Editing a nanobody against an archaeal NYN domain protein

Our target was an NYN domain-containing protein from an unclassified archaeon, possibly just one domain of it.

Target sequence: MIKNIIFDGNGIIYKHTIDGDGHKKRTLKKRGVRKKLKELKNYYSLYILTDGVAKIETKIRALKRMRVYKYFKKIIATYQLRMSKKKNYKVFIKAMEIWEINAKNTVFIGHDKREIKNAKKSGLTTIQTHDITKLTEL

Starting nanobody: QVKLEESGGGLVQAGGSLRLSCAASGSISSINMIGWFRQAPGKEREFVADILLSTNTGYYADSVKGRFTIYRDNYKNTVYLQMNSLKPEDTAVYYCNAQNVLKNKDYWGQGTQVTVSS

Here is the predicted structure of the unmutated complex.
């Protein structure tokens, strides 16, 4: 029985857009993401495991501005773990150990084939998608 | 705060072994992992290994897998890095690092020199 969901950040929860000054800005991946997260939080503990060079504080501020931060129990940027999702499957194991959650009741939702392969190798159930608003059940 | 004190560095010939020690003191109850980084002259500091304190599980950079082992003394707040089959390219200052991942806080030791001669 699934109790936990680990989300990829970029490409799943949010996307990068360029503002009028040429600076990157994070916006929700699409309409309906916030509603889906609110729905899922009623049944699951929600986490983000995200790659990228931006400091975790910057990512948290973006999630707060998008008004979705409150749905997540914990967030880790993979640089904090000295590994990446694409290169080392053990990053999932290390994150789960820090969060004190078990792979057997946890699903990883991402879009990248390499990350999905590594998540499977770490023992996670996986869903590969580009759109979480279409999820019907876990 | 957290204080980290490294020891065990030195000069060794290629193929030899050294053991580094990192003694941690202070407010260590919230630390998730303790580990080692290294920095050679003119290069950026790079990750070597760390140990997750809750499970005593070690994690390693690819360049040291199979040669280095990280472990912890259960009775002391001391983490060890056993370095075997040392190569000249392992020459660096080795820094102990303690991390509270959830609070995004890092603490650093003063460093200990490891020199591997050919």
């Amino acid at each position: 029985m699934i109790k936990n969901i680990i989300f990829d950040g970029n490409g799943i929860i949010y996307k990068h857009t360029i503002d009028g000054d040429g600076h990157k800005k994070r916006t929700l991946k699409k309409r309906g993401v916030r509603k889906k997260l609110k729905e899922l939080k009623n049944y699951y503990s929600l986490y983000i495991l995200t790659d990228g060079v931006a400091k975790i504080e910057t990512k948290i501020r973006a999630l707060k501005r998008m008004r979705v931060y409150k749905y997540f129990k914990k967030i880790i940027a993979t640089y904090q773990l000295r590994m990446s999702k694409k290169k080392n499957y053990k990053v999932f194991i290390k994150a789960m150990e820090i969060w004190e959650i078990n792979a057997k009741n946890t699903v990883f939702i991402g879009h990248d084939k390499r990350e999905i392969k590594n998540a499977k190798k770490s023992g996670l159930t996986t869903i590969q998608t580009h759109d979480i608003t279409k999820l019907t059940e876990l | 705060q957290v204080k980290l004190e490294e020891s065990g560095g030195g000069l060794v010939q290629a193929g030899g072994s050294l053991r580094l020690s990192c003694a941690a003191s202070g407010s260590i109850s919230s630390i998730n992992m303790i580990g080692w980084f290294r920095q050679a002259p003119g290069k950026e500091r790079e990750f070597v290994a760390d140990i997750l304190l809750s499970t005593n599980t070690g994690y390693y950079a690819d360049s040291v897998k199979g040669r280095f082992t990280i472990y912890r003394d259960n009775y002391k707040n001391t983490v060890y890095l056993q370095m075997n089959s040392l190569k000249p390219e392992d020459t660096a200052v080795y820094y102990c690092n303690a991390q509270n991942v959830l609070k995004n806080k890092d603490y650093w030791g003063q460093g200990t020199q490891v020199t591997v001669s050919s």

With each chain numbered sequentially, the target's site combined greasy side chains (Ile56, Ile76, Met83, Ile98) with charged and polar ones (Glu57, Lys74, Gln80, Arg82, Lys90, Lys94, Glu97), spread over helices, strands and a loop. The nanobody met it with all three binding loops, the CDRs, and with framework residues Phe37 and Phe47.

Nothing was measured in a lab: every structure and every outcome was computed. Each variant was built on the baseline, the best design up to that point, and compared with it. The edited residues always belonged to the binder.

1. We began with serine in place of Asp50 and valine in place of Asn104. Asp50, in CDR2, had formed a salt bridge with the target's Lys94; Asn104, in CDR3, had touched Ile56 and hydrogen-bonded to Glu57 and Gln80. According to the prediction, this variant bound far worse than the baseline, which we kept. It could not be placed reliably on the target. Serine lacks the charge and valine the hydrogen-bonding groups, so either might have been responsible.

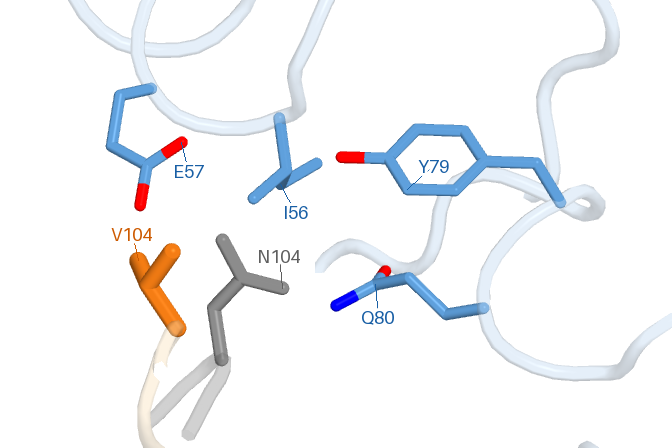
Valine in place of Asn104, laid onto the earlier pose near Ile56, Glu57 and Gln80, with the old side chain gray, the new one orange and target residues blue. Dashes in these pictures mark polar contacts in a single prediction; a bond that most other predictions lack is treated as absent in the text.

2. Next came glutamine in place of Asn32, in CDR1, and serine in place of Thr55, in CDR2. Asn32 had only grazed the target's Ile98, while Thr55 had leaned on Glu97 and hydrogen-bonded to it. The prediction flagged an affinity gain, and this became the baseline. Gln32 now rested against Ile98, and Ser55 bonded to Glu97 through both backbone and side chain. The binder's Ser54 also gained a bond to Glu97, though Tyr59 lost its own, and Leu52 reached Lys94. Glutamine's reach and serine's small size may both have helped.

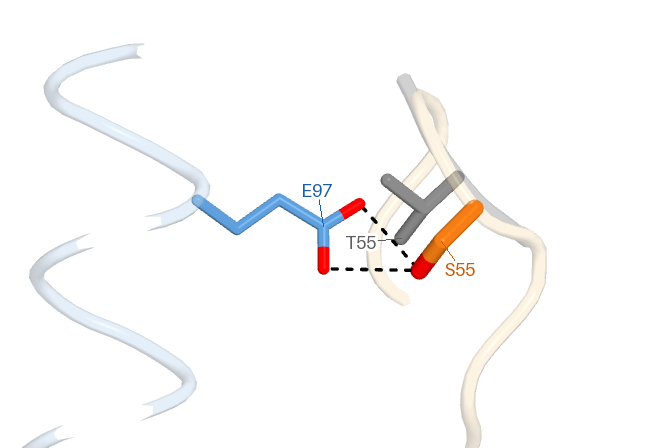
Serine in place of Thr55, beside the target's Glu97.

3. In CDR3 we tried histidine in place of Gln99, which had brushed the target's Gln80 and Arg82, and arginine in place of Asp106, which had paired with Arg82. After these edits, predicted affinity was far lower, and the baseline stood. His99 lay against Gln80, but Arg106 put a positive charge near Arg82, and the binder's Ser55 lost its backbone bond to Glu97. Trading attraction for repulsion was the likeliest cost.

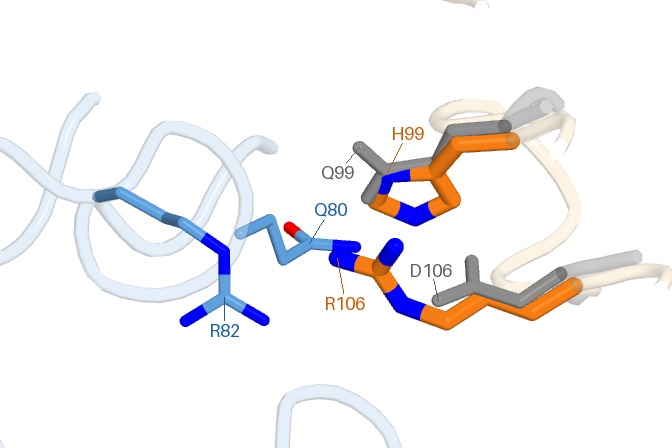
Histidine in place of Gln99 and arginine in place of Asp106, with the target's Gln80 and Arg82.

4. This variant had isoleucine in place of Tyr59 and tyrosine in place of Gln99. Tyr59, in CDR2, had lain across the target's Met83, Lys90 and Lys94; Gln99 had made only glancing contact. The pair greatly weakened modelled binding and was dropped. Ile59 no longer reached Lys90, and Ser55 again lost its backbone bond. Yet Tyr99 bonded to Gln80, and the binder's Asp50 and Val101 picked up the target's Arg82 and Leu81, respectively. Those new contacts did not compensate, perhaps because the broad ring at 59 mattered more.

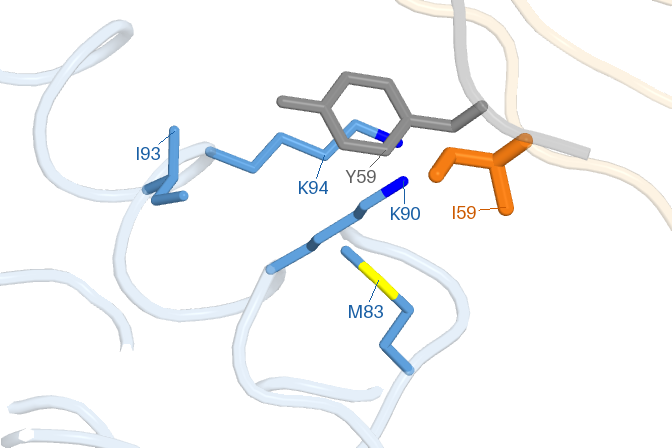
Isoleucine in place of Tyr59, with the target's Met83, Lys90 and Lys94.

5. Then we put arginine in place of Met33, tyrosine in place of Leu52 and methionine in place of Tyr59. All had touched the target's Lys94, with CDR2's Leu52 also covering Glu97 and Ile98. Introducing them was predicted to lower binding sharply, so we kept the baseline. No dependable arrangement emerged. Arginine might have repelled Lys94, or tyrosine crowded position 52.

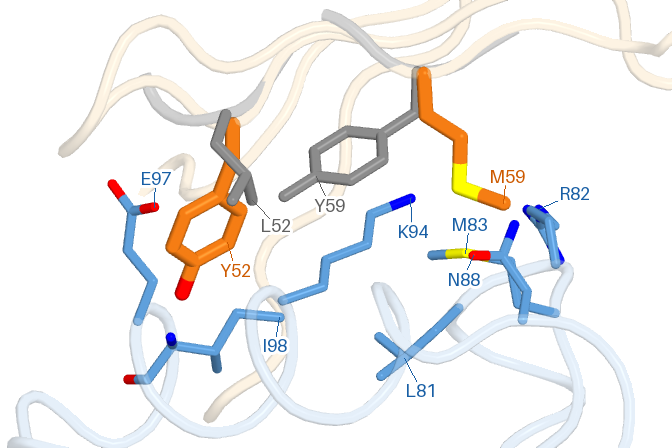
Tyrosine in place of Leu52 and methionine in place of Tyr59, laid onto the earlier pose near the target's Met83, Lys94, Glu97 and Ile98.

6. Tyrosine in place of Leu52 returned, with phenylalanine in place of Tyr59 and lysine in place of Asn104. The first two originals had shared the target's Lys94, and Asn104 had touched Ile56 and bonded to Glu57. Introduced into the baseline, the edits produced a large predicted loss and were discarded. The complex was too uncertain to interpret. Phenylalanine preserved the ring, so suspicion fell more on the bulk at 52 or the long, charged lysine.

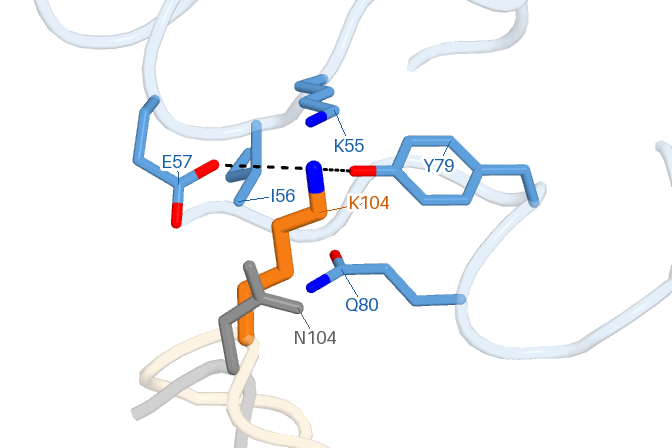
Lysine in place of Asn104, near the target's Ile56, Glu57 and Gln80.

7. Here we had lysine in place of Leu52, alanine in place of Ser54 and aspartate in place of Leu102. Leu52 and CDR3's Leu102 had both rested on the target's Ile98, and Ser54 had bonded to Glu97. By the prediction, the variant bound far worse, and the baseline held. Its position on the target was unresolved. Charges beside greasy Ile98 were plausibly costly, as was removing a hydroxyl.

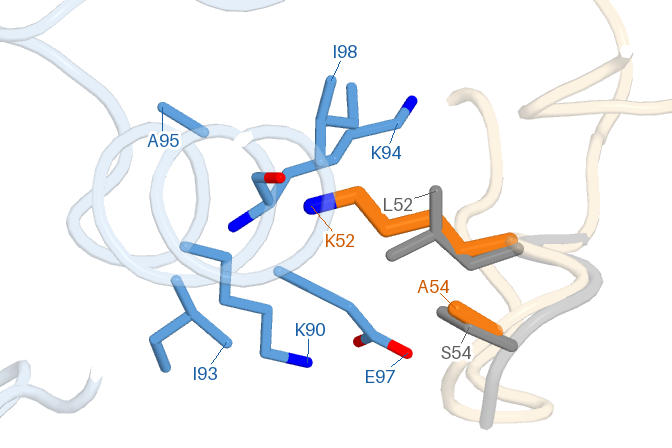
Lysine in place of Leu52 and alanine in place of Ser54, laid onto the earlier pose by the target's Lys94, Glu97 and Ile98.

8. Within CDR2 we put aspartate in place of Leu52, arginine in place of Ser54 and phenylalanine in place of Ser55. Leu52 had contacted the target's Glu97, and both serines had hydrogen-bonded to it. The calculation flagged a large affinity loss, and nothing was retained. No trustworthy structure resulted. Aspartate probably repelled Glu97, and the bulky replacements may not have fitted where the serines had.

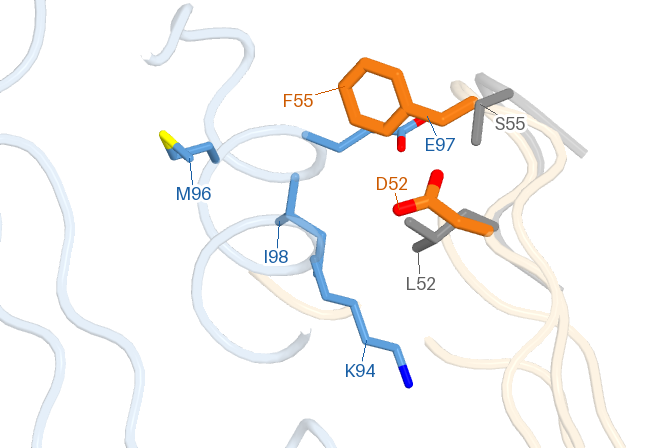
Aspartate in place of Leu52 and phenylalanine in place of Ser55, laid onto the earlier pose by the target's Lys94, Glu97 and Ile98.

9. We then paired phenylalanine in place of Gln32 with lysine in place of Leu52. Both originals had pressed against the target's Ile98. Afterwards, computed affinity was far lower, leaving the baseline unchanged. Again the binder had no clear placement. Lysine might have paired with Glu97, but it also brought positive charge toward Lys94; the ring at 32 was another suspect.

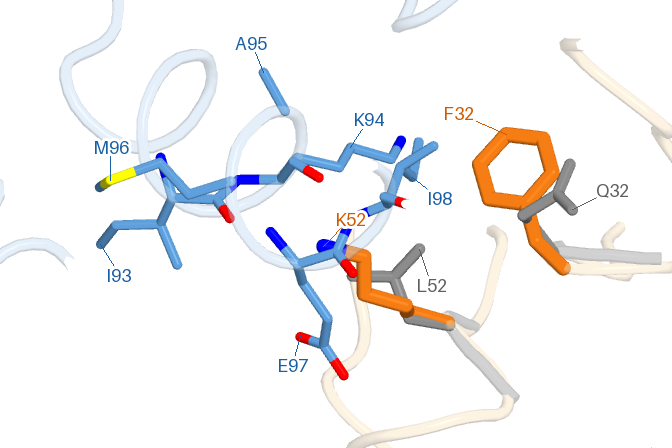
Phenylalanine in place of Gln32 and lysine in place of Leu52, laid onto the earlier pose near the target's Lys94, Glu97 and Ile98.

10. Next we used leucine in place of Met33 and methionine in place of Leu52. Met33, in CDR1, had rested on the target's Lys94, and Leu52 on Lys94, Glu97 and Ile98. Together the edits strengthened predicted binding, giving a new baseline. Each new side chain kept its predecessor's partners, so the contacts did not explain the gain. Both stayed nonpolar, which presumably suited isoleucine and the hydrocarbon stems of lysine and glutamate.

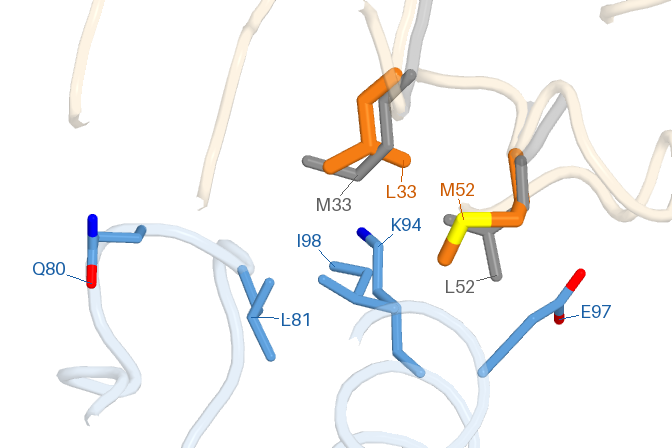
Leucine in place of Met33 and methionine in place of Leu52, with the target's Lys94, Glu97 and Ile98.

11. We followed with glutamate in place of Asp50, the salt-bridge partner of the target's Lys94, and aspartate in place of Met52, which had covered Lys94, Glu97 and Ile98. Introducing these was expected to lower binding greatly, and we set them aside. The modelled complex was unreliable. Glutamate preserved the charge, making an acid beside Glu97 and Ile98 the more obvious suspect, although length at 50 might also have mattered.

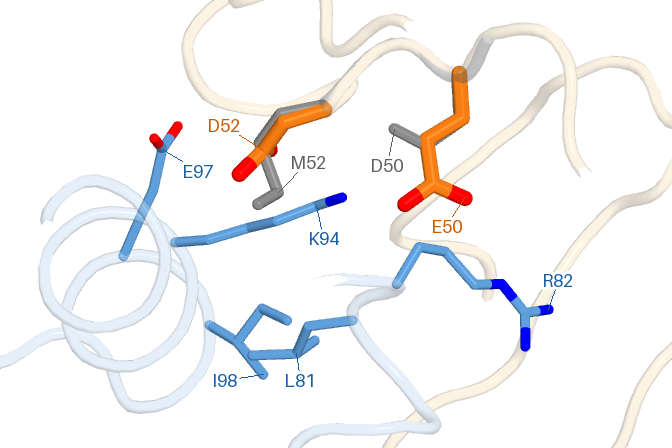
Glutamate in place of Asp50 and aspartate in place of Met52, laid onto the earlier pose near the target's Lys94, Glu97 and Ile98.

12. This variant carried asparagine in place of Gln32, leucine in place of Gln99 and isoleucine in place of Val101. Gln32 had touched the target's Ile98, Gln99 now bonded to Gln80's backbone, and Val101, in CDR3, had nestled against Ile76, Gln80 and Ile98. Introduced into the baseline, the edits produced a steep loss in modelled binding and were dropped. Asn32 hardly reached Ile98, and Leu99 could not make the hydrogen bond. Those losses apparently outweighed any benefit from Ile101 adding contact with Leu81.

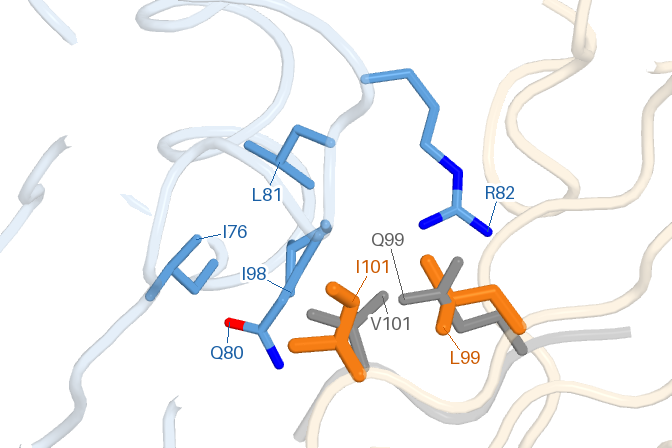
Leucine in place of Gln99 and isoleucine in place of Val101, among the target's Ile76, Gln80, Leu81 and Ile98.

13. We tried threonine in place of both Asp50 and Met52, which had met the target's Lys94 through charge and nonpolar contact, respectively. According to the prediction, this variant bound far worse, so the baseline stayed. It found no convincing orientation. Threonine, neutral and short, probably supplied neither the salt bridge nor the coverage.

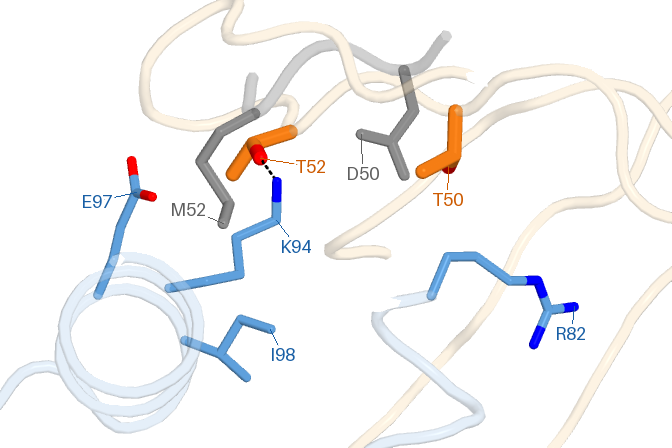
Threonine in place of Asp50 and Met52, near the target's Lys94, Glu97 and Ile98.

14. Then came leucine in place of Met52, glycine in place of Asn56 and glutamate in place of Asp106. Met52 had covered the target's Lys94, Glu97 and Ile98; Asn56, in CDR2, had no lasting partner; Asp106 had paired with Arg82. The prediction flagged an affinity gain, and this became the baseline. Leu52 and Glu106 kept the same partners, and Gly56 had none. The binder's Ser54 stopped leaning on Glu97 while still bonding to it, and Asn104 lost its bond to Glu57. The contacts left the gain unexplained; glycine may have eased the loop's turn.

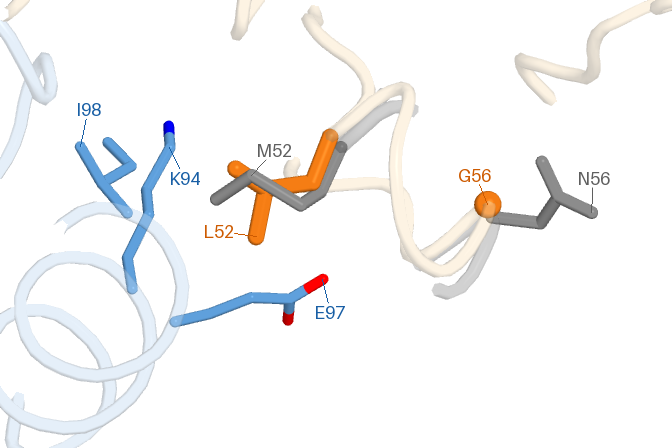
Leucine in place of Met52 and glycine in place of Asn56, with the target's Lys94, Glu97 and Ile98.

15. We put lysine in place of Asp50, which had paired with the target's Lys94, and tyrosine in place of Asn97, a CDR3 residue that had skimmed Arg82. After these edits, predicted affinity was far lower, and we kept the baseline. No credible complex formed in the calculation. Lysine facing lysine probably caused repulsion, though tyrosine's bulk could have contributed.

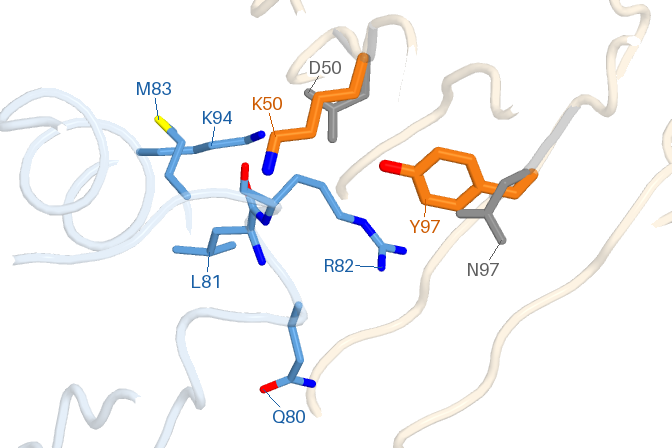
Lysine in place of Asp50 and tyrosine in place of Asn97, laid onto the earlier pose near the target's Arg82 and Lys94.

The best design was variant 14, predicted to bind far better than the start, with a confidently modelled interface. It differed by Gln32, Leu33, Ser55, Gly56 and Glu106.

Final sequence: QVKLEESGGGLVQAGGSLRLSCAASGSISSIQLIGWFRQAPGKEREFVADILLSSGTGYYADSVKGRFTIYRDNYKNTVYLQMNSLKPEDTAVYYCNAQNVLKNKEYWGQGTQVTVSS

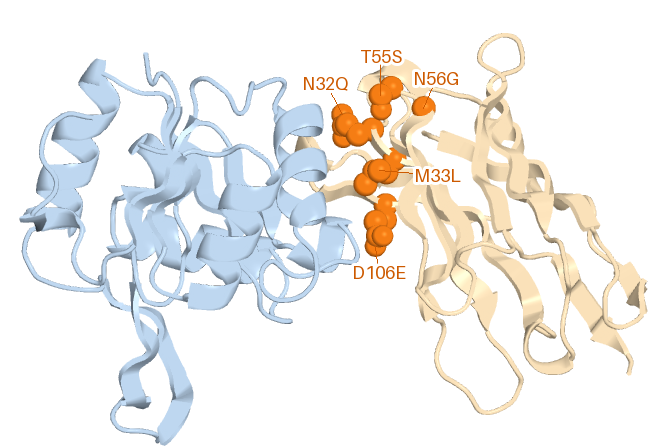
The whole final complex, target pale blue and binder pale orange, with side chains that differ from the start as orange spheres.

So what did this target want? Because edits always came in groups, each preference was an inference. The predictions favored acids facing its positive charges: the binder's Asp50 at Lys94, and aspartate or glutamate at 106 for Arg82, which Phe37 and Phe47 also touched. They favored leucine or methionine at 33 and 52 over the target's Lys94, with Tyr59 spanning Met83, Lys90 and Lys94. The target's Ile98 was best served by the binder's Gln32, Leu52, Val101 and Leu102. Small hydroxyl side chains at 54 and 55 suited Glu97, and the amides of Gln99 and Asn104 suited Gln80.

The things to avoid were positive charges facing the target's Lys94 or Arg82, and charged, aromatic or short polar side chains at binder position 52. Every variant that replaced the binder's Asp50, Tyr59, Gln99 or Asn104 also fared far worse, so the predictions favored leaving those alone.